# Design review: a minibinder for a Nostoc tetratricopeptide protein

Target, a Nostoc tetratricopeptide protein or possibly one domain of it: MFLQGHEDWVNSVAFSPDGQRIVSGSNDKTVRLWDVNGQPIGQPFVGHEDWVRSVAFSPDSQRIVSGSDDETIRIWDATTGDCLRVISYKFCAGLNITGVTGLTSAQRIALKLMGAIDNS

Starting design, a 77-residue minibinder: SSEESESADEFTLRLTGVSAEDVEAILQVQSGVSFVESSDDGDNVEAVYILTVDDSSYEISVYEKDGEVYLSILKLN

Predicted structure:
């Protein structure tokens, strides 16, 4: 399937859990919706200030989430395309735990989810 | 801020300044994440995910308890 409309590389594509729609994220800094035939739905979701690396639908298919090199996560209304929330989720930015001992695997995952660097 | 609870390969954070939806969004953008289930009985909201990183799998729960948001991570294998 070819999703025409993005002006740069597409980094992430996902189906909605209800199987009715496709979401994409691109180096053109936009998130876009498509029907299952690859036809665009509505206007691009604009707001990210850098490459969109990852997109997904919420489990109920009503929200779209996107992660970007602009260091934010955005939550979008999947019907209207409105940006509902901007999350600067890197609470542990600047923390490097590479090679640190005494942390369990679960602790490392928690810190990495909050923005810590772990190149182990 | 956070609050730790300790058991074998389990870790729980109490998170302030974020909603459960925010924490779920952080999970939903992760490579290797899958939604398992959620429940909402009014005051007890819980969403469960599996995260796979480097052949290890983790069960991750996002829940609210007494108005606070928690992130619980359990290593499965």
């Amino acid at each position: 399937m070819f999703l025409q409309g993005h002006e740069d590389w597409v980094n992430s594509v996902a189906f909605s859990p209800d199987g009715q729609r496709i979401v994409s994220g691109s180096n053109d800094k936009t998130v876009r919706l498509w029907d299952v035939n690859g036809q665009p739905i509505g206007q691009p979701f604009v707001g990210h200030e850098d490459w969109v690396r990852s997109v997904a639908f919420s489990p109920d298919s009503q929200r779209i989430v996107s992660g970007s090199d602009d260091e934010t996560i955005r939550i979008w209304d999947a019907t209207t395309g409105d940006c509902l929330r901007v999350i600067s989720y890197k609470f542990c930015a600047g923390l490097n735990i590479t090679g640190v001992t005494g942390l369990t695997s679960a602790q490392r995952i928690a810190l990495k989810l909050m923005g810590a660097i772990d190149n182990s | 801020s956070s609050e730790e609870s300790e058991s074998a390969d389990e870790f729980t954070l109490r998170l302030t300044g974020v909603s459960a939806e925010d924490v779920e969004a952080i999970l939903q953008v992760q490579s290797g994440v899958s939604f398992v289930e959620s429940s909402d009985d009014g005051d007890n909201v819980e969403a469960v995910y599996i995260l796979t990183v480097d052949d290890s799998s983790y069960e991750i729960s996002v829940y609210e308890k007494d108005g606070e948001v928690y992130l619980s991570i359990l290593k499965l294998n």

The site combined a largely hydrophobic strand surface (target Val65, Ile73 and Ile75, bordered by Arg63 and Arg85), a loop carrying Tyr89 and Phe91, and a helix running through Ala106, Ile109, Ala110 and Leu113. The binder's helix lay across the target's strands, while its sheet met the target's helix.

All structures and binding outcomes here came from computation, and none was measured. Each mutant was compared with its parent, the best design up to that point.

## A25Y+Q30V

A25Y+Q30V was predicted to be strongly deleterious. In the parent, binder helix residue Ala25 sat against target Val65 and Ile75, and loop residue Gln30 against target Leu113. The mutant could not be placed reliably on the target. Tyrosine may have been too bulky for the alanine's space, but the two mutations were not tested separately.

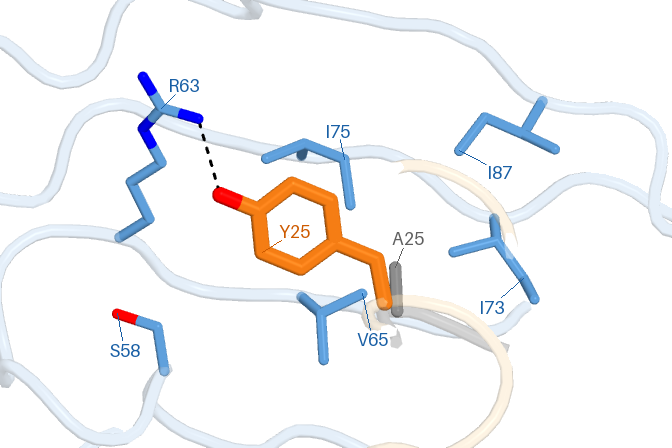
A25Y near target Val65, Ile73 and Ile75, with the old side chain gray, the new one orange and target residues blue. Here and below, any dashes link polar atoms that lie close in one sampled model; the discussion ignores those that don't recur across predictions.

## Q28L+I73V

The combination Q28L+I73V was predicted to be beneficial. On the binder's helix, Gln28 had only grazed the target, whereas Leu28 settled against target Ser58 and Val65. Binder Val73, in the fifth strand, kept isoleucine's contacts with target Ala106, Ile109 and Ala110. Binder Ile26 also exchanged target Tyr89 for Met114. Added hydrophobic packing at position 28 was a plausible cause, though neither mutation was isolated. This mutant became the parent.

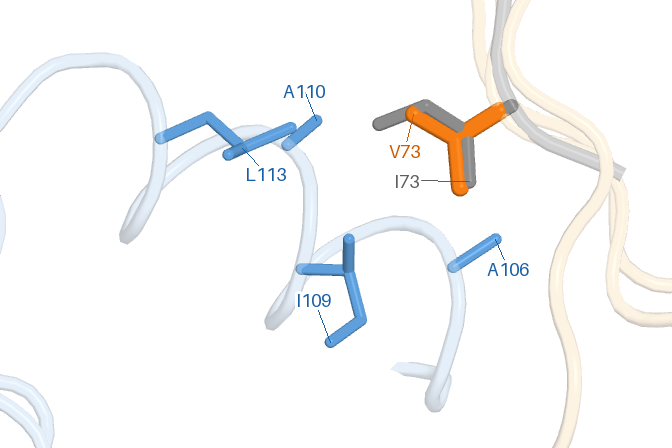
I73V beside target Ala106, Ile109, Ala110 and Leu113.

## I26K

I26K had a strongly deleterious predicted effect. Ile26, in the binder's helix, had touched target Ile73 and Met114. Lysine kept only the Ile73 contact, and binder Leu28 lost target Ser58. A charged group was probably costly among these nonpolar neighbors.

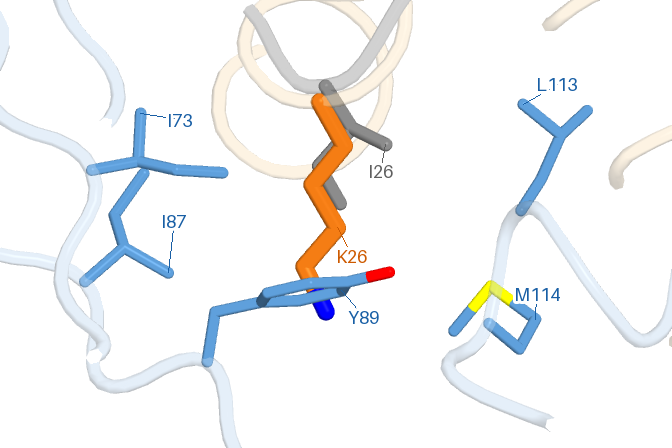
I26K among target Ile73, Ile87, Tyr89, Leu113 and Met114.

## L27K

For L27K, the prediction was strongly deleterious. Binder Leu27 had rested on target Leu113, joining one helix to the other, and with lysine no dependable binding arrangement emerged. The likely cost was replacing a hydrophobic pairing with a charge that prefers water.

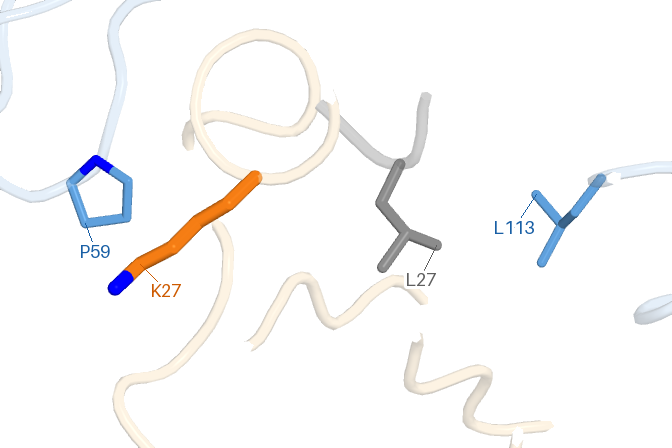
L27K laid onto the parent's pose, near target Pro59 and Leu113.

## I60V

I60V was predicted to be neutral. Ile60, in the binder's fourth strand, only brushed target Ile109 and Leu113, and valine still brushed Leu113. Removing a little nonpolar bulk from so marginal a contact apparently mattered little. The parent was retained.

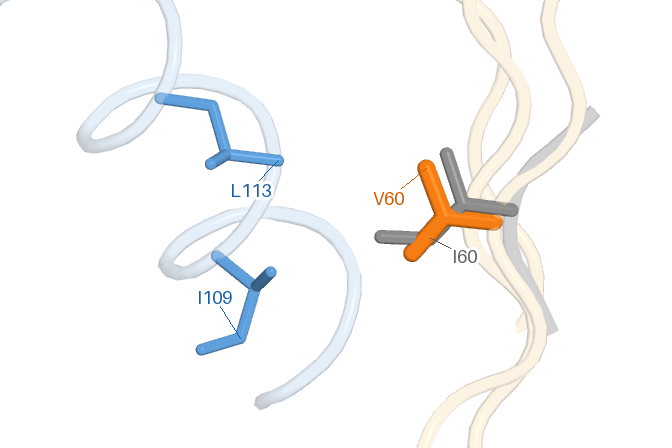
I60V beside target Ile109 and Leu113.

## V29I

The predicted effect of V29I was neutral. At this binder helix position, both residues made a backbone hydrogen bond to target Ser54 and nestled against target Val65, Ser66 and Ile73. The extra carbon reached no new partner, and binder Leu28 lost target Val65. Valine stayed.

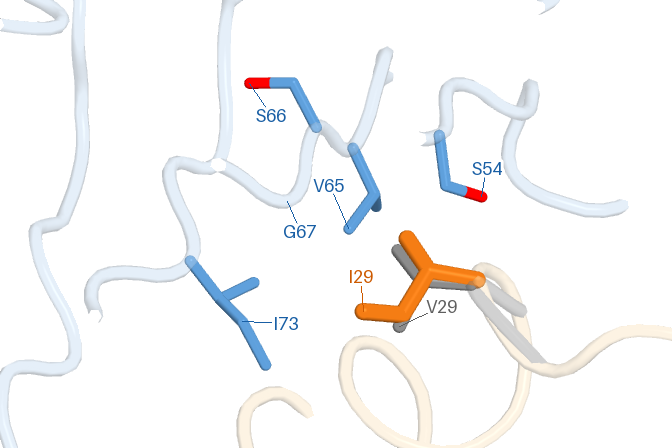
V29I with target Ser54, Val65, Ser66, Gly67 and Ile73.

## T16P

T16P was predicted to be beneficial. Thr16, in the loop before the binder's helix, had scarcely reached target Phe91. Proline lay against that ring, and binder Asp22 gained a hydrogen bond to target Tyr89. Proline pairs well with aromatic rings and restricts the backbone, so it may have both improved packing and steadied the loop. The mutation was carried forward.

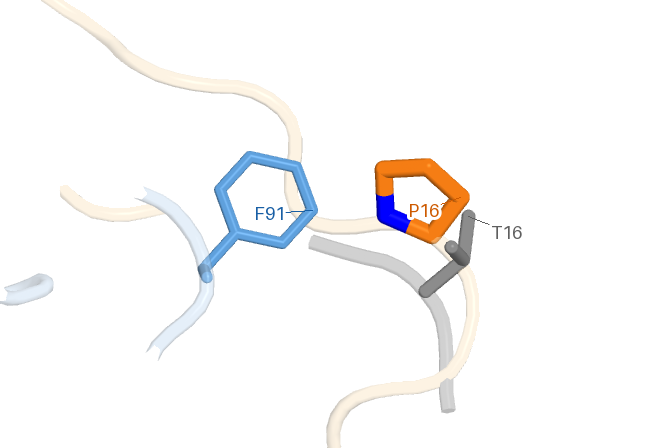
T16P next to target Phe91.

## P16L+D22N

Together, P16L+D22N were predicted to be strongly deleterious. Binder Leu16 made no lasting target contact, giving up proline's hold on Phe91. On the binder's helix, Asn22 still touched target Arg85 and Ile87 but lacked aspartate's salt bridge to Arg85 and hydrogen bond to Tyr89. Losing either the ring or the negative charge could have contributed.

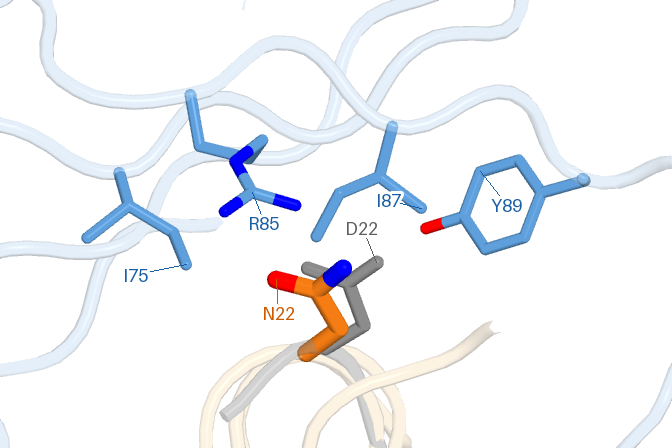
D22N near target Ile75, Arg85, Ile87 and Tyr89.

## V29Q

V29Q came out as deleterious in the prediction. Binder Gln29 kept valine's packing partners, hydrogen-bonded to target Ser54 and added bonds to the backbone of target Val65 and Gly67, while binder Leu28 lost Val65. The new bonds may not have repaid the cost of taking an amide out of water, in a spot that accepted both valine and isoleucine.

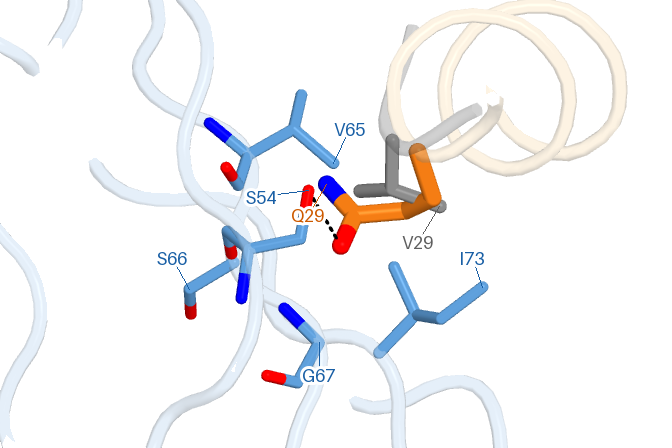
V29Q with target Ser54, Val65, Ser66, Gly67 and Ile73.

## L28I+F35Y

L28I+F35Y was predicted to be deleterious. Binder Ile28 kept leucine's contact with target Val65 and added Ser58. Tyr35, in the binder's second strand, met target Pro59 just as phenylalanine had. These contacts did not explain the decline, and it could not be assigned to either mutation.

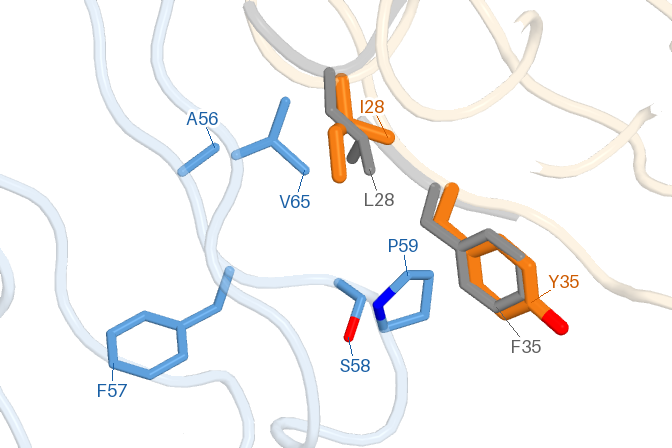
L28I+F35Y near target Ala56, Phe57, Ser58, Pro59 and Val65.

## I60K

The prediction for I60K was strongly deleterious. Binder Ile60 had made only glancing contact with target Leu113, yet the lysine mutant had no trustworthy placement on the target. Since valine was tolerated, the position probably needed nonpolar character more than an exact size, perhaps to support the binder's own core.

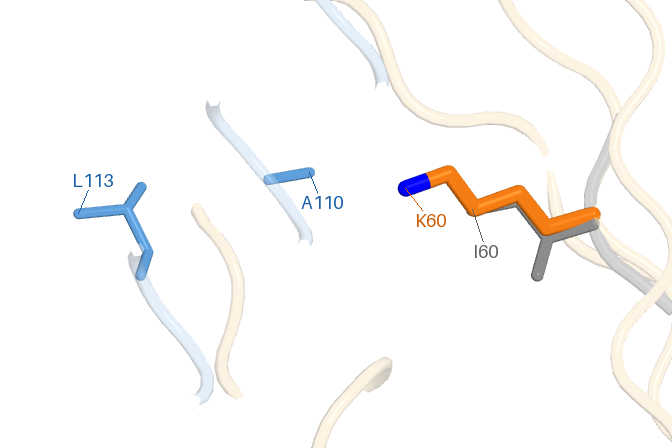
I60K near target Ala110 and Leu113.

## L28V

L28V was predicted to be strongly deleterious. Binder Val28 kept leucine's contact with target Val65 and added Ala56. Farther away, binder Pro16 lost target Phe91, and binder Asp22 lost its hydrogen bond to target Tyr89. Valine branches at the beta carbon and suits a helix less well than leucine, so it may have shifted the helix and adjoining loop. That would also fit the decline of the mutant containing Ile28.

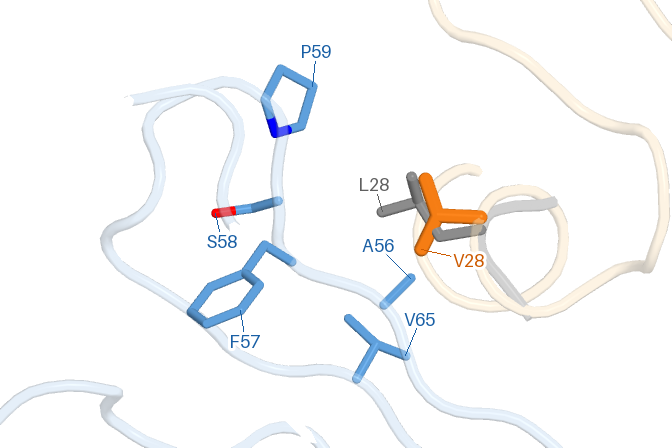
L28V near target Ala56, Phe57, Ser58, Pro59 and Val65.

## E21Q

E21Q proved neutral in the prediction. On the binder's helix, glutamine kept glutamate's contact with target Ile75 but gave up the salt bridge to target Arg63, while binder Ile60 moved into firmer contact with target Leu113. The bridge apparently added little, or its loss was offset. The parent kept Glu21.

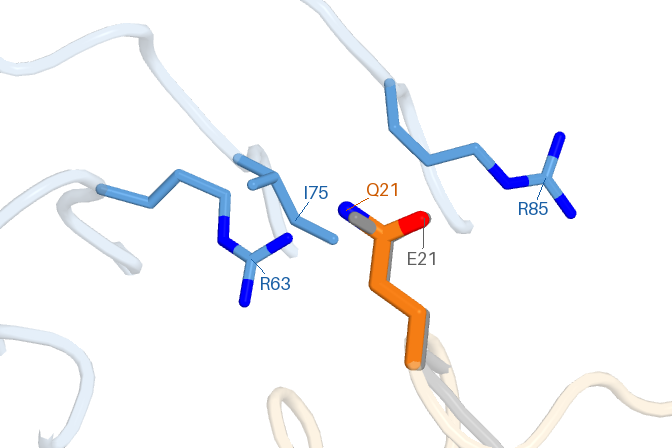
E21Q with target Arg63, Ile75 and Arg85.

## L13M

The predicted effect of L13M was beneficial. Leu13, in the binder's first strand, had touched target Ala110 and Met114. Methionine kept both and also reached target Phe91. Its longer, flexible side chain probably let it span the gap between the target's helix and loop. This mutant became the parent.

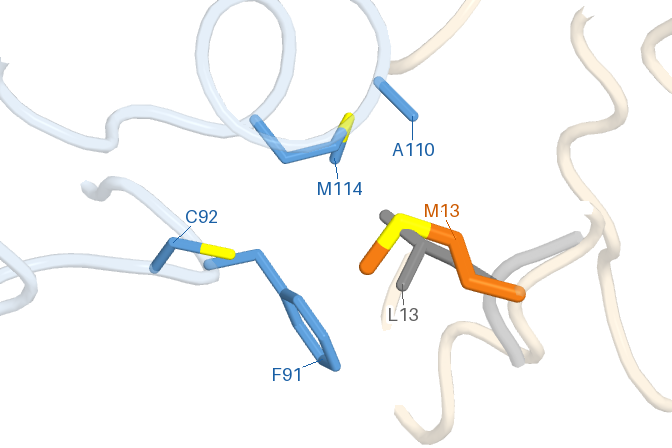
L13M among target Phe91, Cys92, Ala110 and Met114.

## M13I

M13I was predicted to be strongly deleterious. Binder Ile13 kept no stable target contact, losing Phe91, Ala110 and Met114. Binder Asp22 also parted from target Tyr89, and binder Leu51 from target Ile109. Leucine and methionine had both engaged this patch, so isoleucine's branch next to the backbone probably gave it the wrong shape and too little reach.

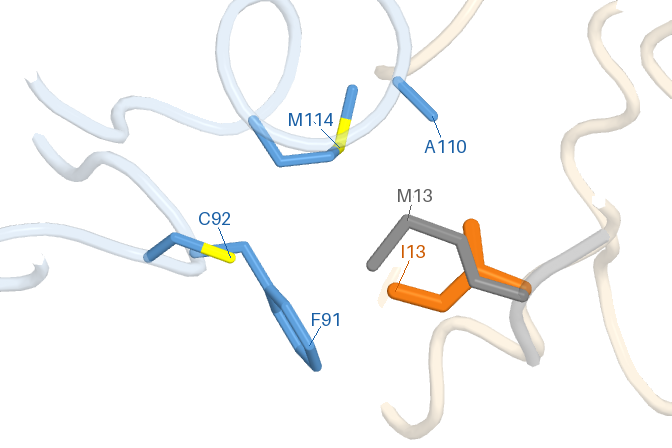
M13I among target Phe91, Cys92, Ala110 and Met114.

## L15V+L51S

For L15V+L51S, the predicted outcome was strongly deleterious. In the binder's loop, Val15 retained leucine's contacts with target Phe91 and Met114. In the third strand, Ser51 lost leucine's contact with target Ile109, which binder Val53 now touched. Binder Asp22 also lost target Tyr89. A small polar serine may have left a hydrophobic gap, but a cost from the shorter Val15 could not be excluded.

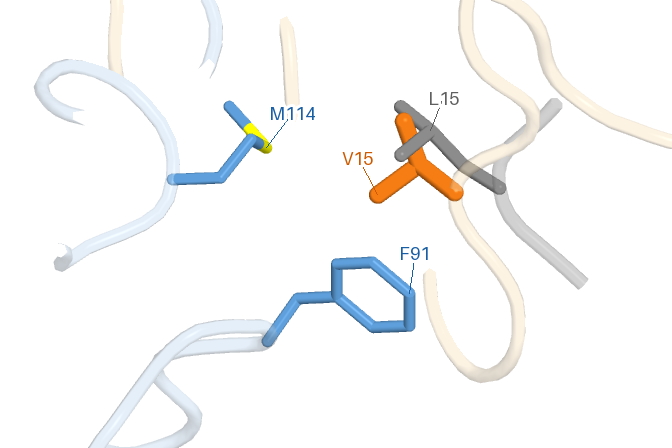
L15V beside target Phe91 and Met114.

## The final design

The best design overall was the L13M mutant, carrying L13M+T16P+Q28L+I73V relative to the start. It was predicted to be a large improvement on the starting design, and its interface was modelled with confidence.

Final sequence: SSEESESADEFTMRLPGVSAEDVEAILLVQSGVSFVESSDDGDNVEAVYILTVDDSSYEISVYEKDGEVYLSVLKLN

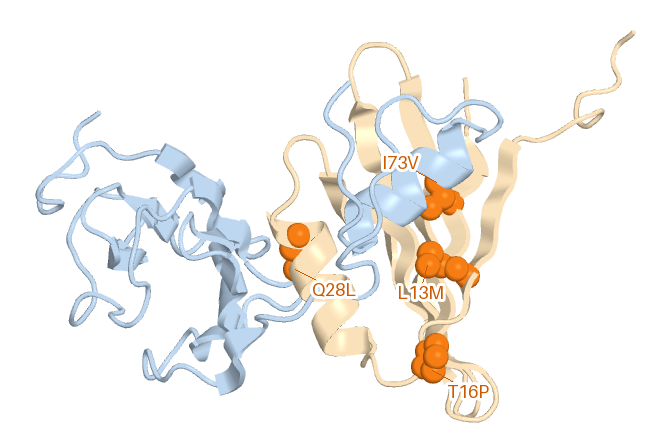
The final complex, with the target pale blue, the binder pale orange and side chains that differ from the start as orange spheres.

## What this target wants from a binder

The predictions favored a mostly hydrophobic interface with closely matched shapes. Around target Phe91, they preferred a long, flexible methionine at binder position 13 and proline at 16, with Leu15 alongside. Along the binder's helix, they favored nonpolar Ile26 against target Ile73, Leu27 against target Leu113, Leu28 against target Val65, and valine or isoleucine at 29. Small Ala25 seemed worth keeping, although it was changed only as part of a pair.

Against the target's helix, the final model placed binder Phe11, Leu51, Tyr58, Leu71 and Val73, none of them tested alone. Binder position 60 accepted either isoleucine or valine.

Among polar contacts, binder Asp22 looked worth preserving for its links to target Arg85 and Tyr89, though it too was changed only in a pair. The salt bridge from binder Glu21 appeared dispensable.

The predictions disfavored lysine at binder positions 26, 27 and 60, glutamine at 29 despite its extra hydrogen bonds, and the beta-branched isoleucine at 13 and valine at 28.